A protein surface that mixes greasy and aromatic strands with lysine-rich loops poses an awkward chemical problem: a binder must cover nonpolar patches without stranding charges or backbone polar groups away from water. Here that surface belongs to a bacterial DUF1093 domain-containing protein, and the binder is an antibody Fv. All structures and binding effects described here are computed predictions rather than measurements.

Target sequence: MAFTYTNSKGNTYVLHSRQTTLKNGTQQTIYFFAKEAKEGALDAVPPGYEVAESKNGLPVLKKVQK

Starting binder: VH: QVQLQESGPGLVKPSETLSLTCTVSGGSDDIGFYYWGWIRQPPGKGLEWIGSILAAGYTYYNPSLKSRVTISVDTSKNQFSLKMNSMTAADTAVYYCARARLGRGGIVSFIGRGEFEYWGQGTLVTVSS VL: QSALTQPPSVSGAPGQRVAISCTGSSAIIGDDNDVHWYQQLPRTAPKLLIYGNDERPSGVPDRFSGSQSGTSASLVITGLQPEDEADYFCQSYDDSLDRQVFGTGTKVTVL

The two are predicted to dock like this:
């Protein structure tokens, strides 16, 4: 079941991840929201992150400060 | 100090394929934190987004152009490219490459969108017999 | 053509205030999408001027400001200077057409 976030305006987004290759050859996970489930849809918010909203209600992931 | 430079032919015949390359230099950030976009501007007119690519090959295209556009990236050369098939006179424009940030810290609120923070100087492509 | 409409031109004397509107449907402005603004000096590439509705990149003077309300966004230039004479474009995302959209553009003339 894909994780969904419904913002304060009632719009629903699906969280995704994707791997990309850095200049040094290592892999980096990139997270993004989209309105529909695509390849890479996640079932949960990754550990150490929380969902926040932009001024217009677009969801973003941000690291939880310890 | 990030710099983008378009290169390719300035003249293309009708029905032929346009091929442009954008060379990225001067940046220290990893390519995975950015989208790389192509935008065009017909002479004396406004801007039209063509498409964007994430470094791992994930692409977003303007639906009005999608059937004839391919954007690709070569991370080993710090380059990304535009191919546009079936060129017509209506495709005459200045073509810009640009960098859009995924979001702060490599986290994106919605893939396929964002502000274009750095632009190349543009290259005029004329479609003429 | 463009779903983001701007006035074709505005003008002001040095030191004056000008405002540029950017109006779209609720699927573009007034939903979740931010509005960005670009300055394009004659025969040059666009330069990012305002992002996220009201944020200035480093190096952009505070006499440039942006705002968004309803289905409209606004770029305001206070203390107008001769070097501000340029074309200005807004930009956002159209959820209904699934594409990035630039406004029709506004020429600012400094008198």
């Amino acid at each position: 079941m894909a994780f969904t976030y419904t913002n304060s305006k009632g719009n629903t987004y699906v969280l995704h991840s994707r791997q990309t290759t850095l200049k040094n050859g290592t892999q980096q996970t990139i997270y993004f929201f989209a309105k529909e489930a695509k390849e890479g849809a996640l079932d949960a918010v990754p550990p150490g992150y929380e969902v926040a909203e932009s001024k217009n209600g677009l969801p973003v992931l941000k690291k939880v400060q310890k | 100090q990030v710099q983008l430079q378009e290169s390719g032919p300035g003249l293309v015949k009708p029905s032929e394929t346009l091929s442009l390359t954008c060379t990225v230099s001067g940046g220290s950030d990893d390519i995975g934190f950015y989208y790389w976009g192509w935008i065009r501007q017909p002479p004396g007119k406004g801007l039209e987004w063509i498409g964007s690519i994430l470094a791992a090959g994930y692409t977003y295209y303007n639906p009005s152009l999608k059937s004839r556009v391919t954007i690709s990236v070569d991370t080993s050369k710090n380059q990304f490219s535009l191919k546009m098939n079936s060129m017509t006179a209506a495709d005459t424009a200045v073509y810009y490459c640009a960098r859009a940030r995924l979001g702060r810290g490599g986290i994106v609120s919605f893939i396929g969108r964002g502000e274009f923070e750095y632009w190349g100087q543009g290259t005029l492509v004329t479609v003429s017999s | 053509q463009s779903a983001l409409t701007q006035p074709p031109s505005v003008s002001g004397a040095p030191g004056q205030r000008v405002a540029i509107s950017c109006t779209g449907s609720s699927a573009i402005i007034g939903d979740d999408n931010d509005v960005h603004w670009y300055q394009q000096l004659p025969r040059t590439a666009p330069k990012l001027l305002i992002y996220g509705n009201d944020e200035r990149p480093s190096g952009v003077p505070d006499r440039f400001s942006g705002s968004q309300s309803g289905t409209s966004a606004s770029l305001v230039i206070t203390g107008l200077q001769p070097e501000d004479e340029a074309d200005y474009f807004c930009q956002s995302y159209d959820d209904s057409l699934d594409r990035q959209v630039f406004g029709t553009g506004t020429k600012v003339t400094v008198l």

H: and L: mark the binder's heavy and light chains, and unprefixed residues are the target's. Numbering is sequential along each chain. Every step is made from, and judged against, the best design so far.

Step 1 makes H:S109D and H:F110R in CDR-H3. The starting design has no dependable pose, so the old residues have no assignable contacts. Checked in silico, the pair looks like a downgrade and is dropped. The pose stays uncertain, leaving no structural explanation.

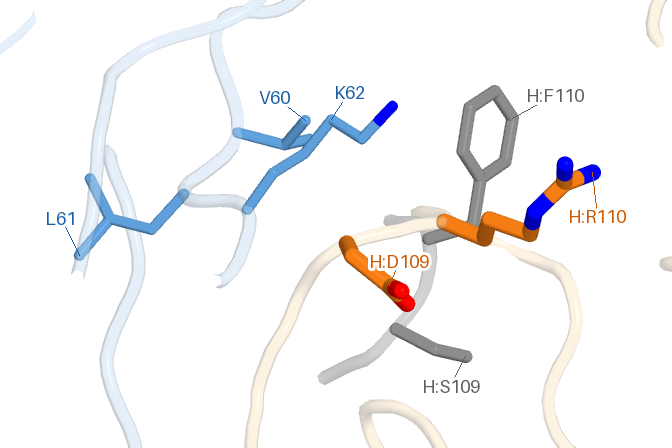
H:F110R and H:S109D near V60, L61 and K62, with the old binder laid onto the new pose, old side chains gray, new ones orange and target residues blue. Throughout, dashed lines are the polar contacts of just the one model drawn; the description keeps to bonds found in a majority of the models.

Step 2 combines H:L102F, H:G106L and L:D32N, again with no known contacts. In silico, these should lower affinity, and they are discarded. With placement still unresolved, none can be singled out.

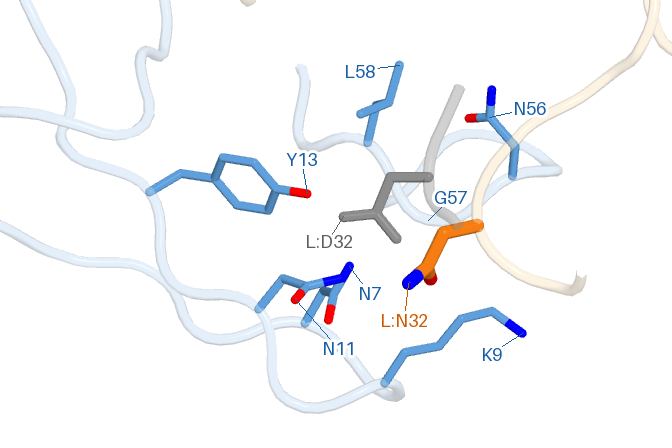
L:D32N near N7, N11, Y13 and N56.

Step 3 tries H:D29N in CDR-H1 and H:R113N in CDR-H3, whose partners are likewise unknown. Relative to the start, the pair strengthens the predicted association and is kept. A pose emerges, with H:N113 against L58 and H:N29 making no lasting contact. Shedding a positive charge may suit that leucine, but the mutations are not tested separately.

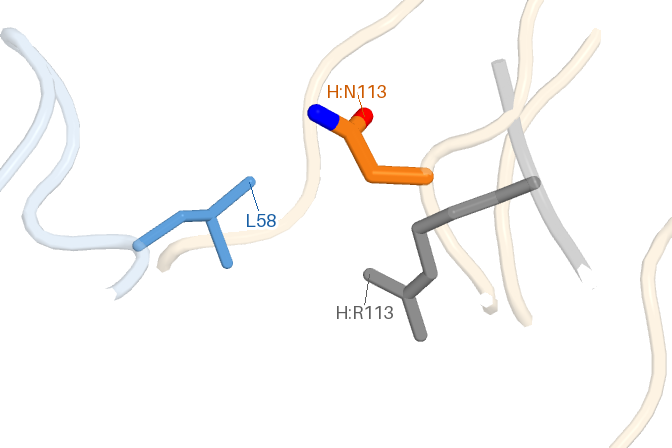
H:R113N beside L58.

Step 4 makes H:D30G, removing an aspartate that rests on L22 and K23 and hydrogen-bonds to the K23 backbone. The glycine form is predicted to grip more tightly and carries forward. H:G30 only grazes K23, so the benefit is probably indirect: glycine permits backbone angles that may seat CDR-H1 better.

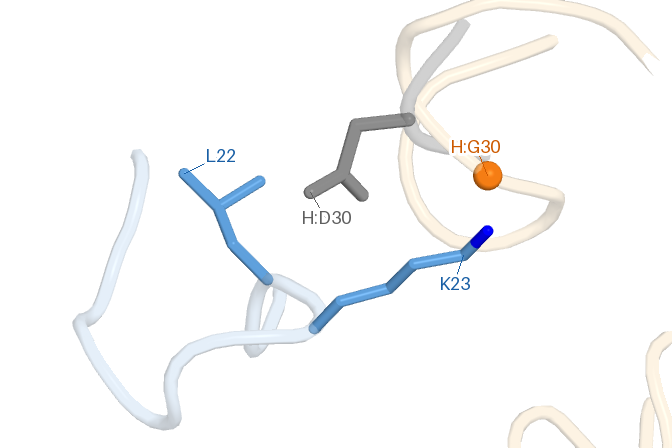
H:D30G beside L22 and K23.

Step 5 pairs H:L54W with H:G106K. The leucine lies on I30 and F32, and the glycine shares a backbone hydrogen bond with Y31. In silico, this looks like a severe downgrade and is rejected. No reliable pose remains, and either larger side chain could be crowding the strand.

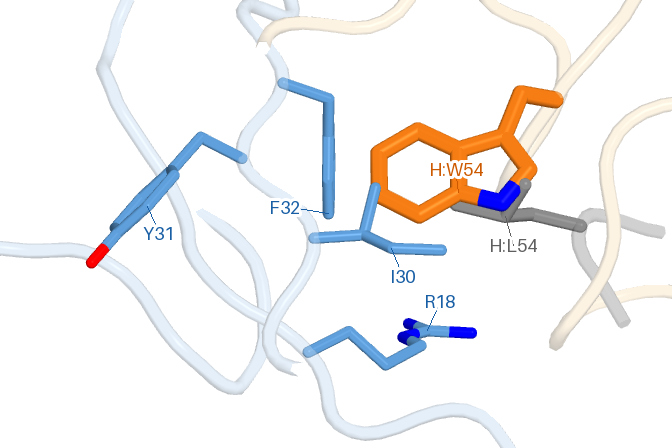
H:L54W near R18, I30, Y31 and F32.

Step 6 makes H:F33T, H:I107E and L:N53Y. The old residues respectively cover L22 and Q28, contact Y49 and L61, and brush N56. The set should leave predicted affinity about the same and is not adopted. H:T33 loses contact, H:E107 meets V60 and K62, and L:Y53 lies against K55 and N56. H:V108 switches its backbone hydrogen bond from Y31 to L61, so a rearranged CDR-H3 may be offsetting the losses.

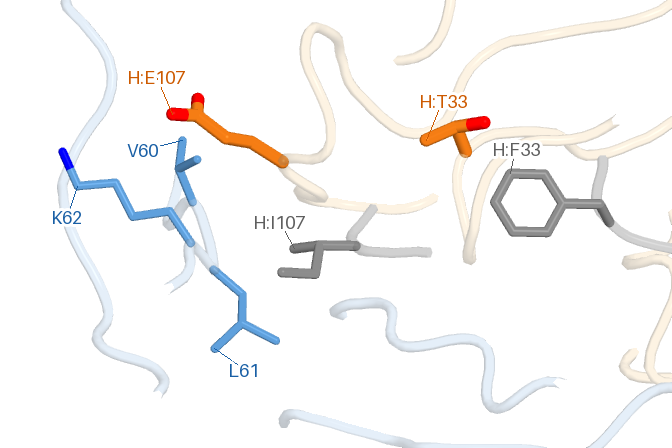
H:I107E and H:F33T with V60, L61 and K62, the old binder laid onto the new pose.

Step 7 introduces H:G57D, H:G105D and L:D31M. The glycines skim R18 and Q28 respectively, while the aspartate hydrogen-bonds to N11 and, through backbone, to K9. The trio strengthens the modelled association and is kept. H:D57 forms a salt bridge with R18, H:D105 has no stable partner, and L:M31 lightly touches K9 and N11. Packing also appears on I30, R18 and V60. The salt bridge is a plausible contributor, though it is never isolated.

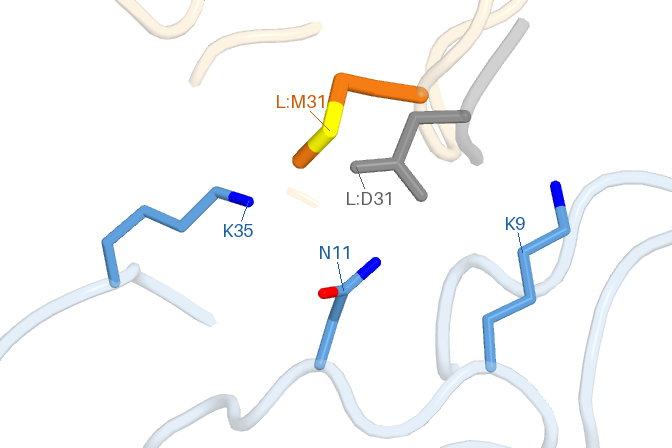
L:D31M with K9, N11 and K35.

Step 8 makes H:A100G and H:G114I, at CDR-H3 positions with no persistent target contact. This form is predicted to grip more tightly and becomes the best design so far. The new residues also stay off the target, but H:A55 gains packing on I30, while L:D32 loses a salt bridge to K9. The contacts do not clearly explain the gain; loop shape may be responsible.

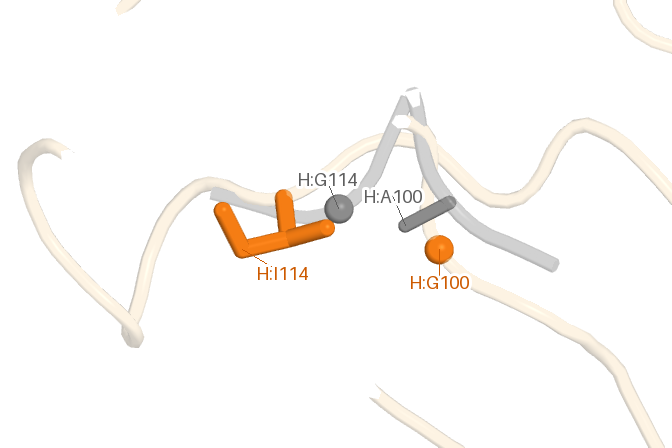
H:A100G and H:G114I, with no target residue close enough to draw.

Step 9 combines H:G30D with H:A55L. The glycine grazes K23, and the alanine sits against R18 and I30. Checked in silico, the pair looks like a major downgrade and is dropped. H:L55 keeps those partners, but H:L54 leaves I30. H:D30 only skims T21 through K23, and H:G27 and H:N29 lose their hydrogen bonds to K23. The aspartate probably unsettles CDR-H1, and the leucine may add crowding.

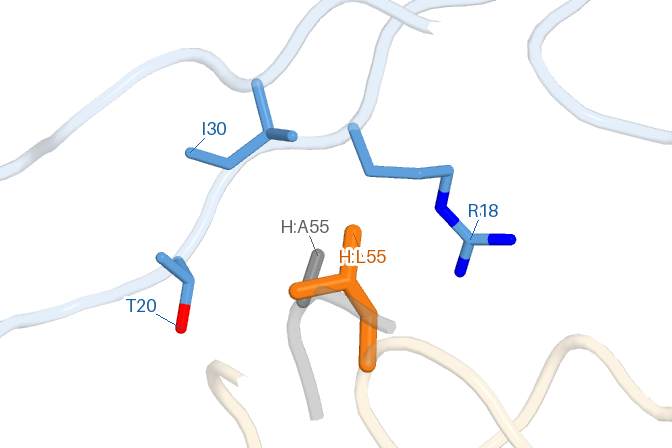
H:A55L with R18, T20 and I30.

Step 10 makes H:G106R and H:I111L. The glycine pairs with the Y31 backbone; the isoleucine pairs with the F33 backbone and covers F32 and A34. In silico, these should sharply lower affinity, and they are rejected. H:R106 gives up the Y31 bond, touches Q28 and nears the like-charged K63, while H:L111 loses A34. A new H:D105 salt bridge to K63 apparently cannot repay the poorer fit.

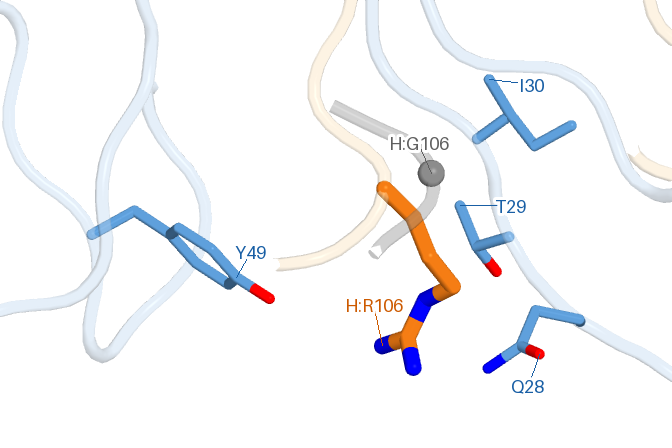
H:G106R with Q28, T29, I30 and Y49.

Step 11 tries H:G32Q and H:Y58H. The glycine makes a backbone hydrogen bond to T20, and the tyrosine lies across R18, F32 and K38. Together the mutations weaken the predicted association and are set aside. The T20 bond survives, and H:H58 trades K38 for a hydrogen bond to the E39 backbone. H:L54 and H:A55 both leave I30, suggesting a looser CDR-H2.

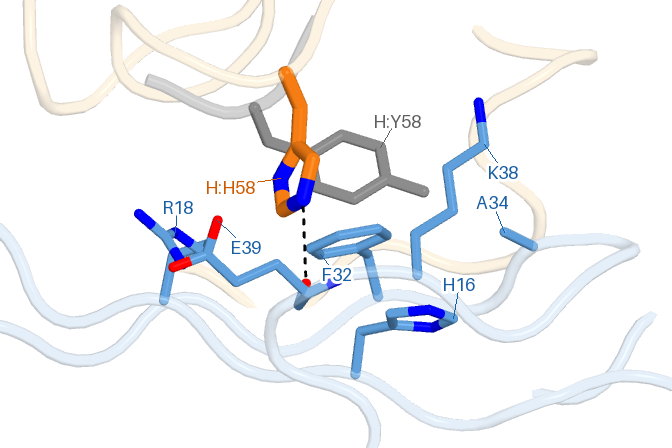
H:Y58H with R18, F32, K38 and E39.

Step 12 makes H:F110E and L:N53L. The phenylalanine nestles among Y13, A34, K35 and L58, whereas the asparagine just reaches N56. This form is predicted to grip far less tightly and is discarded. H:E110 forms a salt bridge with K35 but abandons the other partners, and L:L53 touches K55. Losing the ring is the likelier cause, since an exposed ion pair seldom replaces buried nonpolar surface.

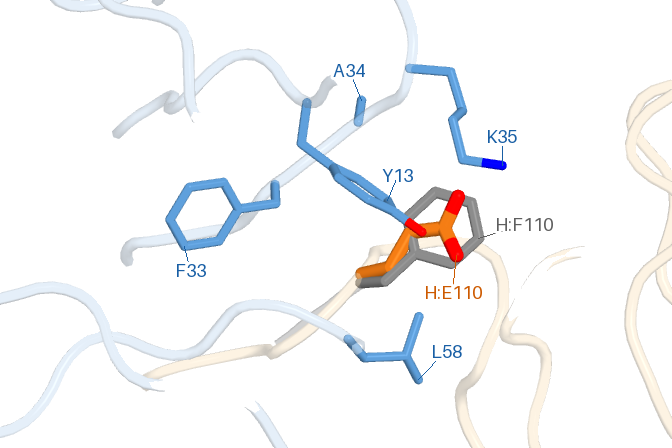
H:F110E with Y13, A34, K35 and L58.

Step 13 combines H:G30D, H:Y58F and H:S109V. The glycine brushes K23, and the tyrosine covers R18, F32 and K38. The serine touches V60 and hydrogen-bonds to the backbones of F33 and P59. In silico, this looks like a steep downgrade and is dropped. H:F58 preserves the packing, but H:V109 retains only V60. H:D30 regains its contacts with L22 and K23, yet H:G27 and H:N29 again release K23. Lost hydrogen bonds in both loops probably matter.

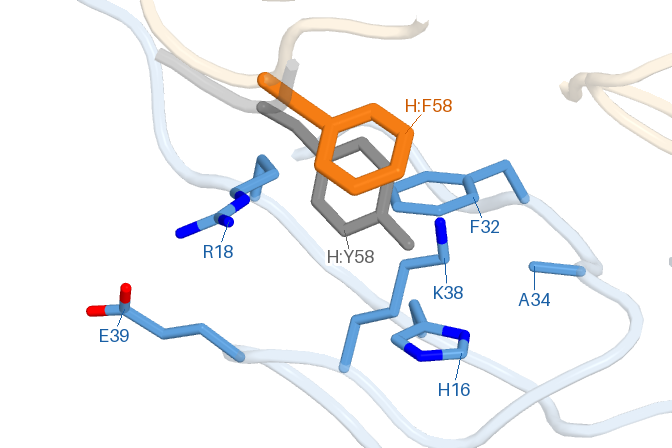
H:Y58F with R18, F32 and K38.

Step 14 makes H:T59D and H:D105Q, replacing residues now only glancing off K38 and Q28 respectively. The pair should greatly lower predicted affinity and is rejected. The pose becomes unreliable, which such faint contacts do not explain.

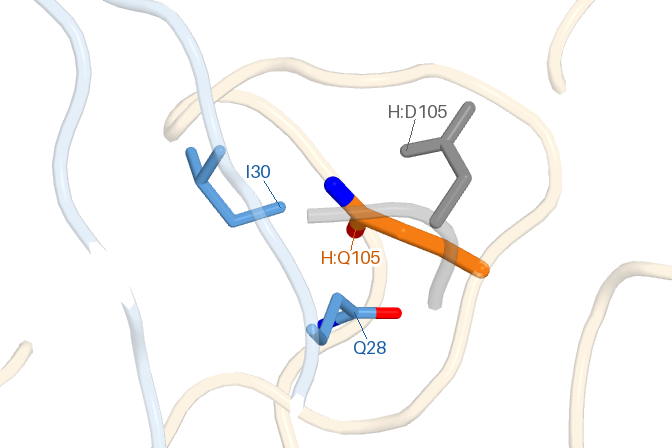
H:D105Q near Q28 and I30.

Step 15 pairs H:S109R with L:D34N. The serine engages F33, P59 and V60, and the aspartate hydrogen-bonds to N56. The changes weaken the modelled association and are not kept. L:N34 preserves its bond, while H:R109 holds only the backbone link to F33. As with valine, the missing serine hydroxyl is a likely cost.

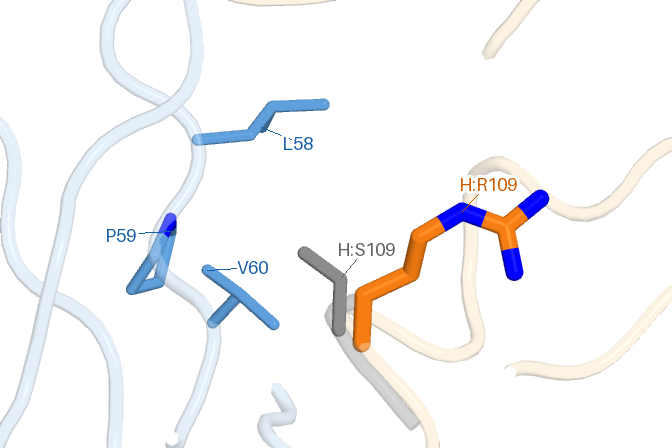
H:S109R with L58, P59 and V60.

Step 16 makes H:Y60F, removing a hydroxyl from a residue with no regular target contact. This form is predicted to grip about as tightly and is not adopted. H:F60 also stays clear of the target. Some contacts shift elsewhere, including the loss of H:A55 from I30, so that contact alone seems dispensable.

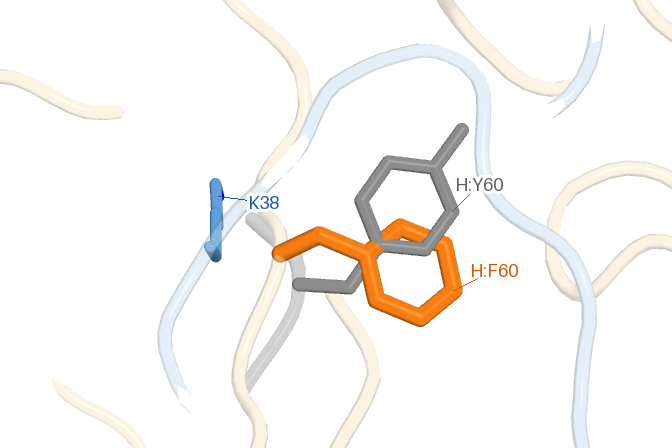
H:Y60F near K38.

Step 17 makes H:G106Y, replacing the glycine paired with Y31. Checked in silico, it looks like a large downgrade and is discarded. H:Y106 keeps the backbone bond and touches Q28, but H:N29 loses its bond to K23 and H:D57 approaches the like-charged E39. This lone mutation suggests that bulk here displaces neighboring loops, consistent with the leucine, lysine and arginine variants.

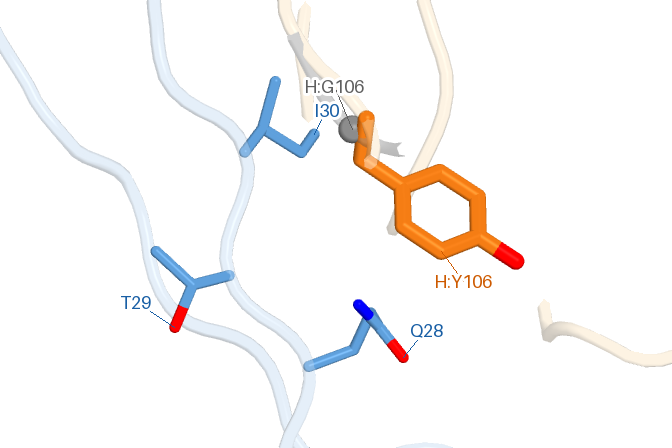
H:G106Y with Q28, T29 and I30.

The overall best design comes from step 8 and carries H:D29N, H:D30G, H:G57D, H:A100G, H:G105D, H:R113N, H:G114I and L:D31M. It has a confidently modelled interface and is predicted to bind far better than the start.

Final binder: VH: QVQLQESGPGLVKPSETLSLTCTVSGGSNGIGFYYWGWIRQPPGKGLEWIGSILAADYTYYNPSLKSRVTISVDTSKNQFSLKMNSMTAADTAVYYCARGRLGRDGIVSFIGNIEFEYWGQGTLVTVSS VL: QSALTQPPSVSGAPGQRVAISCTGSSAIIGMDNDVHWYQQLPRTAPKLLIYGNDERPSGVPDRFSGSQSGTSASLVITGLQPEDEADYFCQSYDDSLDRQVFGTGTKVTVL

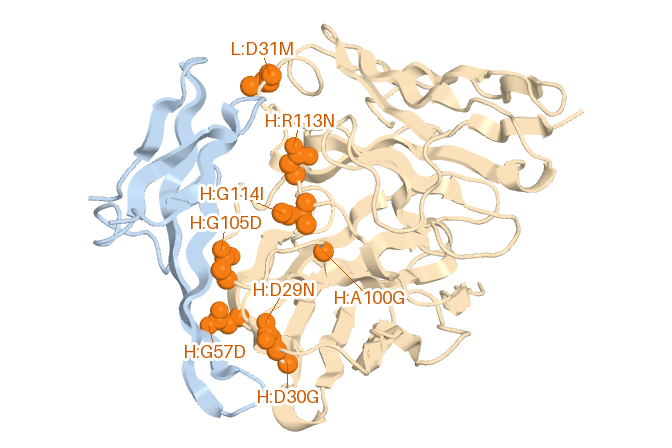
The whole final complex, with the target pale blue, the binder pale orange and side chains that differ from the start as orange spheres.

The predictions favor a CDR-H3 that lies along the target's strand, with H:G106 and H:V108 pairing with the Y31 backbone, and H:S109 and H:I111 with that of F33. They favor glycine at position H:106, serine's small hydroxyl side chain at H:109 to reach P59, and an aromatic ring at H:110 among Y13, A34, K35 and L58.

Around this core, the favored design covers I30 and F32 with compact nonpolar H:L54 and H:A55, lays aromatic H:Y58 across R18, F32 and K38, and offers acidic H:D57 to R18. Glycine at H:30 appears to let its neighbors hold K23. The light chain adds polar contacts, from L:D32 to N7, N11 and Y13, L:D34 to N56, and L:D95 to K35, though none is tested alone.

The clearest things to avoid are bulk at H:106 and aspartate at H:30. Less certainly, because those mutations come in groups, the predictions also disfavor charge at H:110, replacing H:S109, and enlarging H:L54 or H:A55.